Designing a minibinder for the cysteine metabolism repressor

The target is the cysteine metabolism repressor from Bacillota, a bacterial protein that regulates gene expression. The binder is a helical miniprotein of 82 residues.

Target sequence: MKLSTRGRYGLMAMYHLAENYGEGPLSVNYIAEAEDLSVAYLEQLFSRLKTRKLVKSIRGAQGGYVLARPPEEIAIGDVISALEGEMSFSCCSAEDEISCERGEACSAKSILDRIQAQVDSVLDSMTLADMRQ

Starting binder: SEALQRLVRRYEAAAGDEDEQIMVSMLAGDFFIKEGLITAEEDIDPEELFNKILKKYGDEIPPEELEVVREAAERALERFRQ

Structure prediction before any mutation:
Amino acid sequence: MKLSTRGRYGLMAMYHLAENYGEGPLSVNYIAEAEDLSVAYLEQLFSRLKTRKLVKSIRGAQGGYVLARPPEEIAIGDVISALEGEMSFSCCSAEDEISCERGEACSAKSILDRIQAQVDSVLDSMTLADMRQ
Amino acid sequence: SEALQRLVRRYEAAAGDEDEQIMVSMLAGDFFIKEGLITAEEDIDPEELFNKILKKYGDEIPPEELEVVREAAERALERFRQ
Repeated sequence: MKLSTRGRYGLMAMYHLAENYGEGPLSVNYIAEAEDLSVAYLEQLFSRLKTRKLVKSIRGAQGGYVLARPPEEIAIGDVISALEGEMSFSCCSAEDEISCERGEACSAKSILDRIQAQVDSVLDSMTLADMRQ
Repeated sequence: SEALQRLVRRYEAAAGDEDEQIMVSMLAGDFFIKEGLITAEEDIDPEELFNKILKKYGDEIPPEELEVVREAAERALERFRQ
């Protein structure tokens, strides 16, 4: 399981919003310059984050993005899910029989399901507040 | 000049990483727009863009980096045609 470039840069962007929480919106241009990223690329990430209600856009000349909730209320798992989709150790998802051609034949399913549950628990227990220094 | 050199280095470093290459191609496109070499709606041929880059930055580009710059120009334009 590997976090993609999209996931890493999305977390970086959310970190900036968390550090500035309560001090007004941050523009995409500000974050793009700080992290040496494309404005257009970041707009795509923020669009996904906004659809998942993790950020809000603020219109106007001094507009930009803010977190939709306090940093301690936004789980890292929520951010990753918004940007990467579901991340699982096995294709044998219980509710997605189309995506798993080896379901009942997968002898490792039990241990992989347990590992998945631990990873999900960690991602749901960590928040953007844990990134603040 | 330093911005162009950083782009070339990032483009080379992104070899083998498709997601990073997409981001760097978009970053290159942003740079070309900022420098006045293209517009977001311009239907420019990649070779024409490359020649504009050479006209403006040719003194700063070592000969061994010319193909990297040419590829970056081509890829940056593909991002705008989506």

The site on the target spans a helix bearing T5, R6 and Y9, a loop made of D36, L37 and S38, and the following helix with V39, A40, Y41 and Q44. Every structure here is a model, and every effect on binding is predicted from those models rather than measured.

Each trial mutates the incumbent, the best design so far, and is compared with it. Mutations always refer to the binder. We begin with the starting design, which cannot be placed on the target with confidence.

Trial 1 makes M23L in the binder's second helix, and it is expected to hurt. Leucine keeps the position hydrophobic but is branched and less flexible than methionine. Neither version has a reliable pose, so contacts cannot explain the difference. M23 stays.

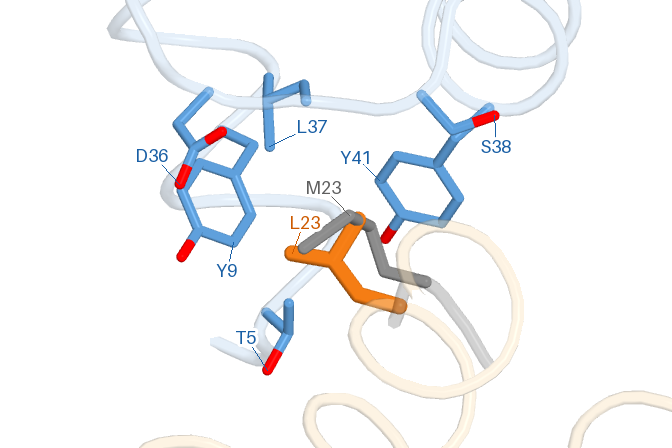
M23L near target T5, Y9, D36, L37, S38 and Y41, with the old side chain in gray, the new one in orange and target residues in blue. Here and below, any dashes link polar atoms that lie close in one sampled model; the text goes by what most predictions agree on, which may be fewer bonds.

Trial 2 combines M23F and D30L, both in the second helix, for a predicted loss. The pair adds an aromatic ring and removes a negative charge, making the helix greasier. Its placement remains uncertain, neither mutation can be singled out, and both are dropped.

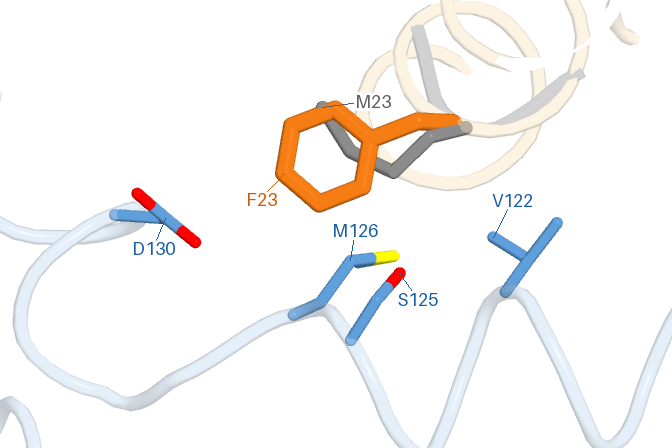
M23F near target V122, S125, M126 and D130, with the old binder laid onto the new pose.

In trial 3, D19E in the second helix comes with D45K in a loop, and the modelled interaction gets stronger. A credible pose now appears. Binder E19 lies against target T5, R6 and Y41, forming a salt bridge with R6 and a hydrogen bond with Y41. Glutamate has the same charge as aspartate but an extra methylene, which plausibly gives it the reach these partners need. K45 has no steady contact with the target. That makes D19E the likelier cause, though it is not tested alone. Both mutations enter the new incumbent.

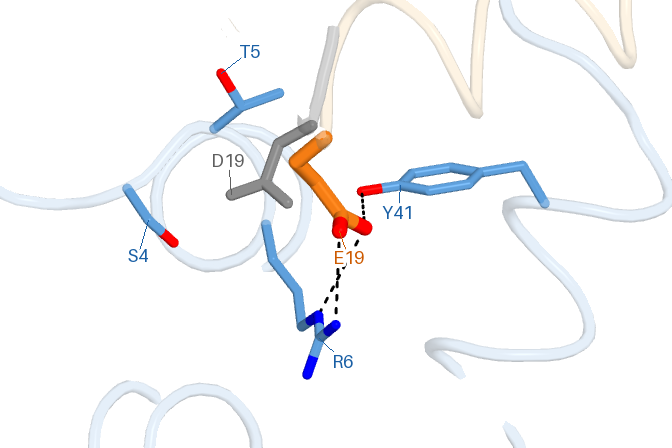
D19E with target S4, T5, R6 and Y41.

Trial 4 pairs L27F in the second helix with E65F in the fourth, and the result is a large predicted gain. Binder L27 rested on target S38, whereas F27 spreads across D36, L37 and S38. A broad, flat ring seems well suited to covering this loop. Its neighbors adjust too: binder M23 picks up packing on target S38, M26 reaches target Q44, and D30 gains a hydrogen bond to the backbone of target V39, while E20 loses its packing on target T5. Position 65 makes no lasting contact before or after. The contacts point to F27, but the gain belongs to the pair, and both are carried forward.

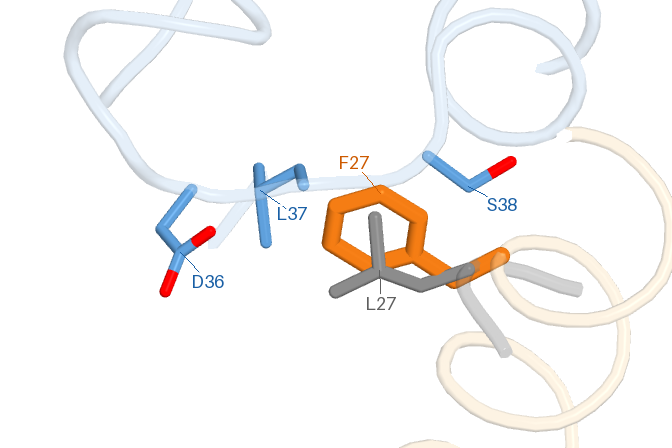
L27F with target D36, L37 and S38.

Trial 5 brings R10K in the first helix and R79L in the fourth, which together are predicted to be very damaging. Like the arginine before it, binder K10 forms a salt bridge with target D36 and a hydrogen bond to its backbone. Binder R79 packed against target A40, but the shorter leucine only grazes it. Elsewhere, binder M23 loses target S38 and binder E20 regains target T5. Lost reach at 79 may be to blame, or lysine may be a poorer partner than its contacts suggest. The incumbent stands.

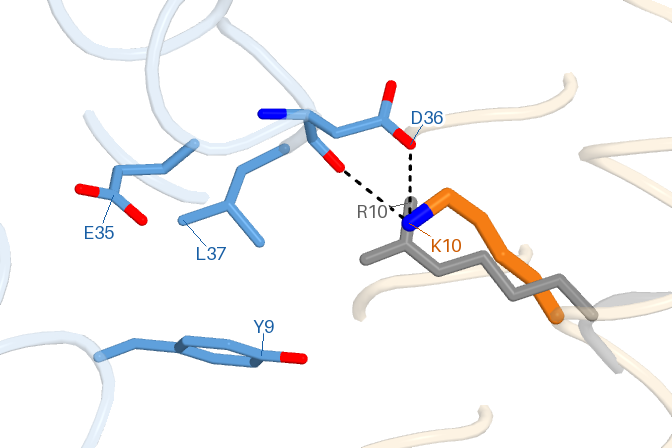
R10K with target Y9, E35, D36 and L37.

Trial 6 is F31L alone, in the second helix, and it is computed to be favorable. Neither side chain keeps in touch with the target, so the contacts offer no explanation. Position 31 sits next to D30 and a turn from F27, and a smaller hydrophobic residue might let that stretch of helix settle better. This variant becomes the incumbent.

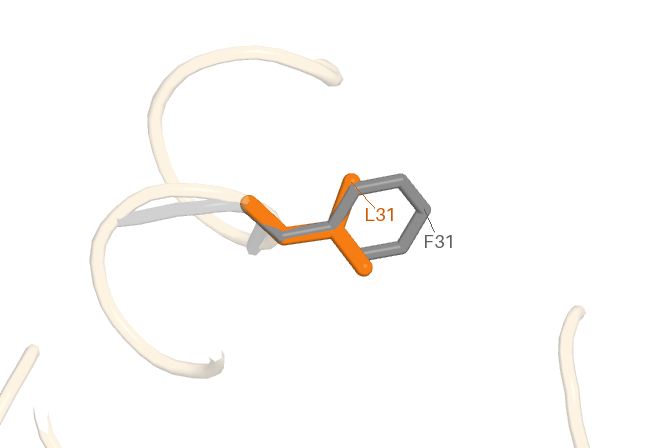
F31L, with no target residue close enough to be drawn.

Trial 7 makes Q5E in the first helix and E47Q in the third, and the modelled interaction weakens. In effect, a negative charge moves from one helix to another. Neither position engages the target in either form, leaving the cause unclear. Both mutations are discarded.

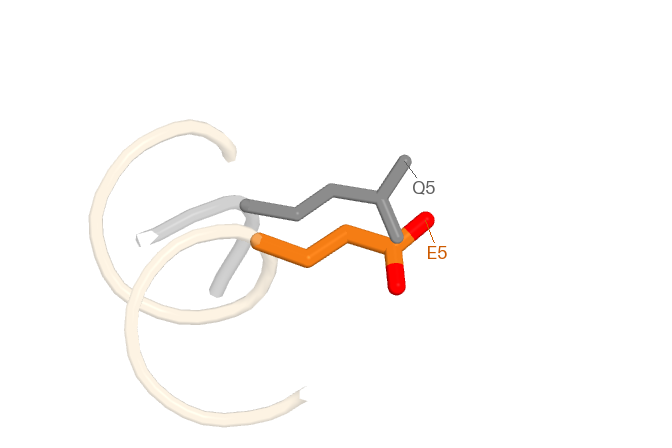
Q5E, with no target residue near enough to show.

A40S in a binder loop and K52E in the third helix make up trial 8, a combination expected to hurt. One adds a hydroxyl and the other reverses a charge. Both positions lack steady target contacts before and after, so any effect is presumably indirect. The incumbent is unchanged.

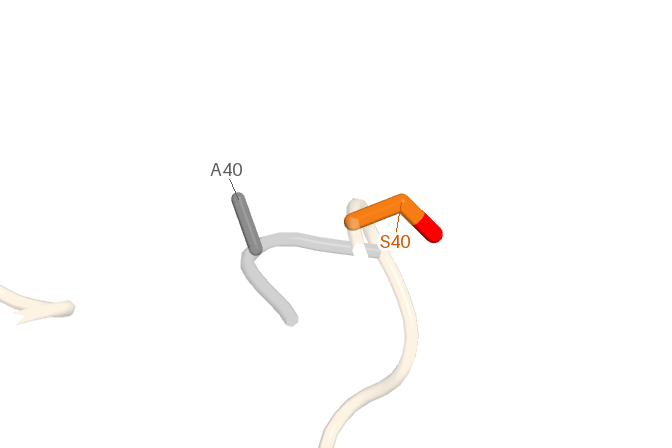
A40S on the binder, with no target residue in drawing range.

Trial 9 tries F32Y in the second helix with A76S in the fourth, and the predicted loss is large. Neither position holds on to the target, yet the pose shifts: binder M23 comes off target S38, and binder R79 comes off target A40. Each mutation adds a hydroxyl to a nonpolar side chain, which could disturb the binder's own packing and with it the face shown to the target. Neither is kept.

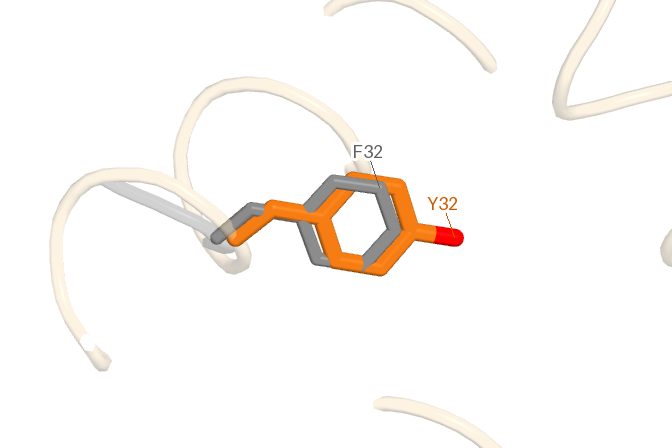
F32Y, with no target residue close enough to appear.

Trial 10 takes K52E by itself, and it is computed to be unfavorable. The charge reversal is thus enough for a loss without A40S, whose own effect remains unknown. Position 52 again has no steady target contact, so the reason may lie in charge interactions within the binder or at longer range. K52 stays.

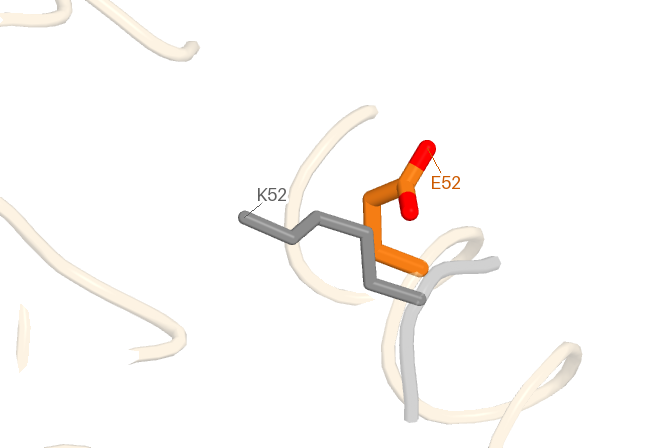
K52E, with no target residue near enough to be drawn.

With R10L and E20L in trial 11, the modelled interaction gets much weaker. In the incumbent, binder R10 holds target D36 by both side chain and backbone, while binder E20, in the second helix, packs against target Y9 and hydrogen bonds to it. Leucine side chains can supply none of these polar links, and the variant has no dependable pose. The shares of the two mutations cannot be separated, and both are rejected.

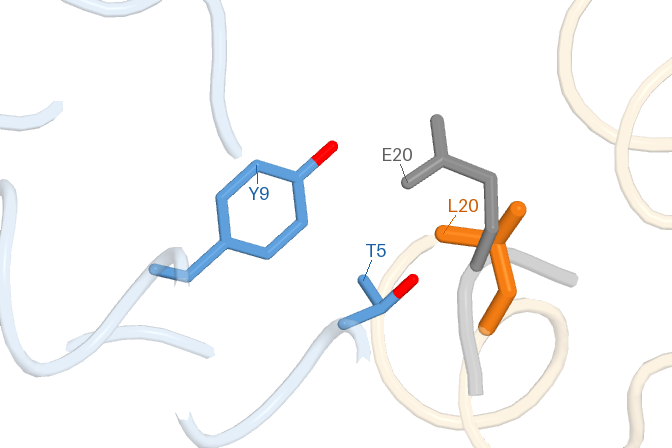
E20L with target T5 and Y9, the variant laid onto the incumbent's pose.

Trial 12 joins E71A and A76S, both in the fourth helix, and is predicted to be strongly damaging. Neither position has a stable target contact to account for this. A76S has now appeared in two large losses, and serine favors helices less than alanine, so it is a reasonable suspect. It has a partner mutation both times, however, so the case is unproven. The incumbent remains.

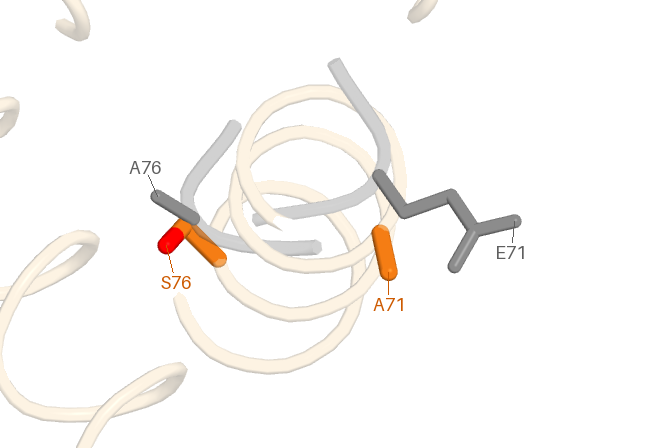
E71A and A76S, with no target residue close enough to show.

In trial 13, E20D and D30M are expected to hurt badly. Binder D30 had packed on target S38 and hydrogen bonded to it, as well as to the backbone of V39 and A40. Backbone NH groups at the start of a helix are natural partners for a carboxylate, and methionine is a poor substitute. Aspartate at binder position 20 keeps the charge but may fall short of target Y9. Either change could explain why the pose becomes uncertain, and neither is adopted.

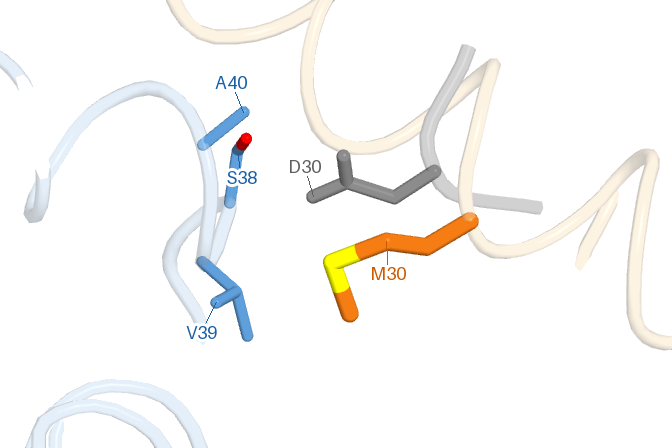
D30M with target S38, V39 and A40, the variant laid onto the incumbent's pose.

Trial 14 installs R10Y and E20Y, for a large predicted loss. Tyrosine can form hydrogen bonds, but it cannot replace the salt bridge from binder R10 to target D36, and its rigid ring may fit poorly where binder E20 met target Y9. As with leucines at these positions, no convincing pose emerges. R10 and E20 stay.

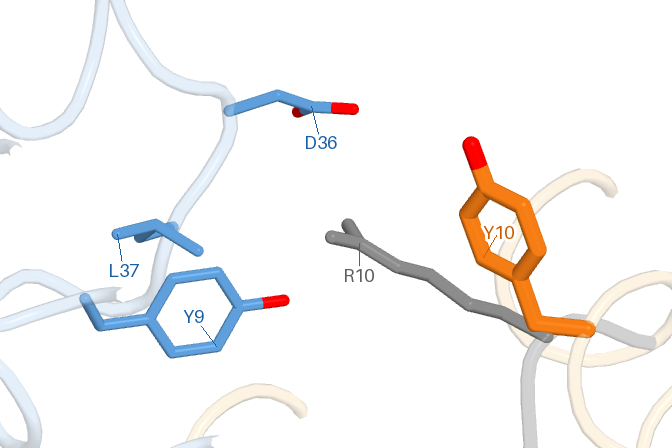
R10Y with target Y9, D36 and L37, the variant laid onto the incumbent's pose.

F80Y, in the fourth helix, is the sole mutation of trial 15 and is computed to be unfavorable. Neither ring makes steady contact with the target. The added hydroxyl might unsettle packing next to binder R79, but the contacts do not show a cause. F80 is retained.

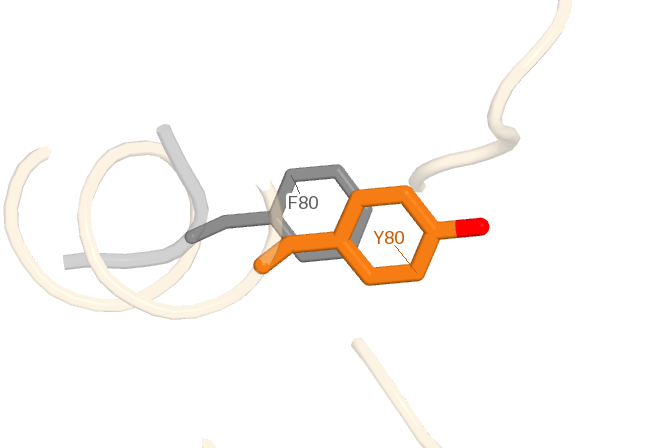
F80Y, with no target residue within drawing range.

Trial 16 combines R10H and F27Y, and the modelled interaction weakens sharply. Binder R10 and F27 both worked on the target loop, one bonding to D36 and the other covering D36 through S38. Histidine is shorter than arginine and mostly uncharged at neutral pH, while tyrosine brings a hydroxyl that may be hard to accommodate. The variant cannot be placed reliably, the blame cannot be divided, and the incumbent holds.

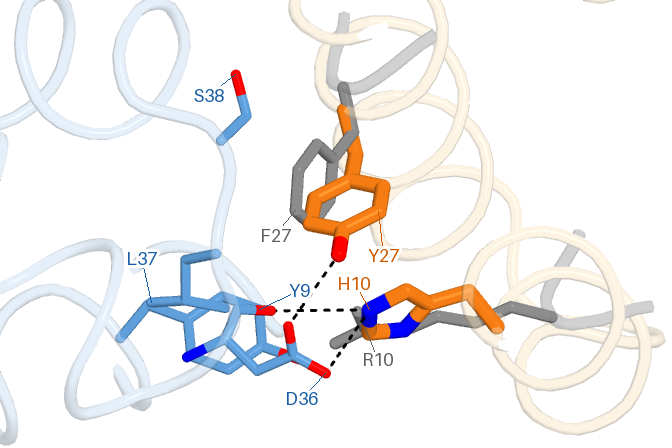
F27Y and R10H with target Y9, D36, L37 and S38.

Trial 17 makes R6Y in the binder's first helix, and it is predicted to be highly damaging. Binder R6, a turn away from R10, formed its own salt bridge with target D36. With a neutral tyrosine there, confidence in the pose is lost. This mutation comes alone, so the loss belongs to position 6, and it suggests that R10 by itself is not enough for D36. The arginine stays.

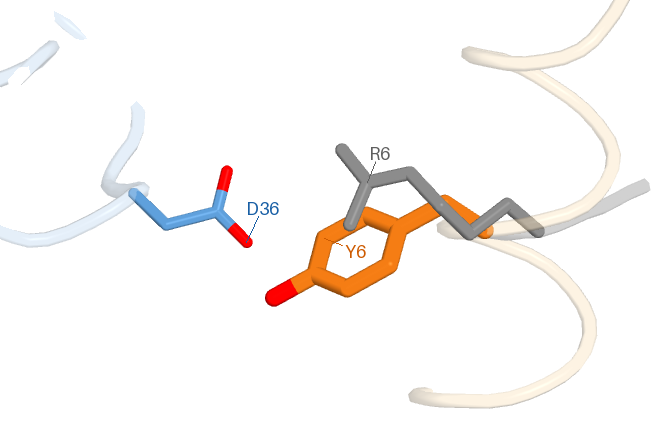
R6Y with target D36, the variant laid onto the incumbent's pose.

Trial 18 pairs R10K with E19I, and the predicted loss is again large. Isoleucine cannot reproduce the salt bridge from binder E19 to target R6 or the hydrogen bond to target Y41, and the variant has no trustworthy pose. Lysine at binder position 10 still reached target D36 in trial 5, which casts suspicion on E19I, although that earlier variant also fared badly. Both mutations are dropped.

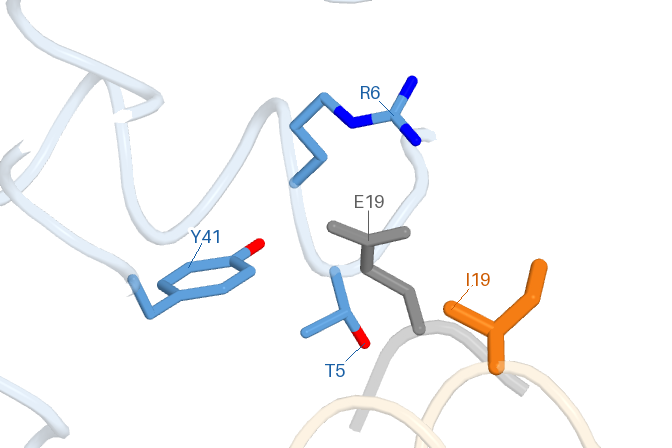
E19I with target T5, R6 and Y41, the variant laid onto the incumbent's pose.

The best design overall is the one from trial 6, carrying D19E, L27F, F31L, D45K and E65F. It is predicted to bind far better than the start, and its interface is modelled with confidence.

Final binder: SEALQRLVRRYEAAAGDEEEQIMVSMFAGDLFIKEGLITAEEDIKPEELFNKILKKYGDEIPPEFLEVVREAAERALERFRQ

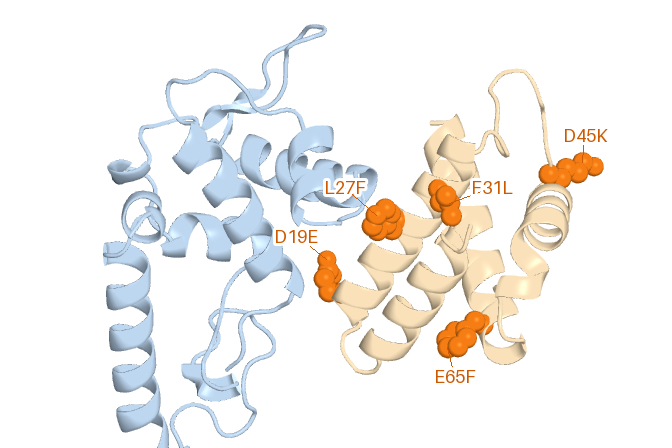
The final complex, with the target in pale blue, the binder in pale orange and side chains that differ from the start as orange spheres.

For this target, the predictions favor a helix with a hydrophobic middle flanked by acidic residues. In the middle, binder M23 packs on target Y9, L37, S38 and Y41, M26 on target A40, Y41 and Q44, and F27 across the target loop. At one end, glutamates at binder positions 19 and 20 reach target R6 and Y41, and target Y9, respectively, while binder D17 hydrogen bonds to target T5. At the other, binder D30 meets target S38 and the backbone just beyond it. From the neighboring helices, the models favor arginines at binder positions 6 and 10 for target D36, and a long side chain such as R79 against target A40.

The predictions argue against trading these charged residues for hydrophobic or aromatic ones, and even conservative swaps appear in large losses, though mostly paired changes leave individual blame uncertain. Away from the interface, they favor leucine over phenylalanine at binder position 31, and disfavor reversing the charge at 52 or adding a hydroxyl at 80, and possibly at 32 and 76.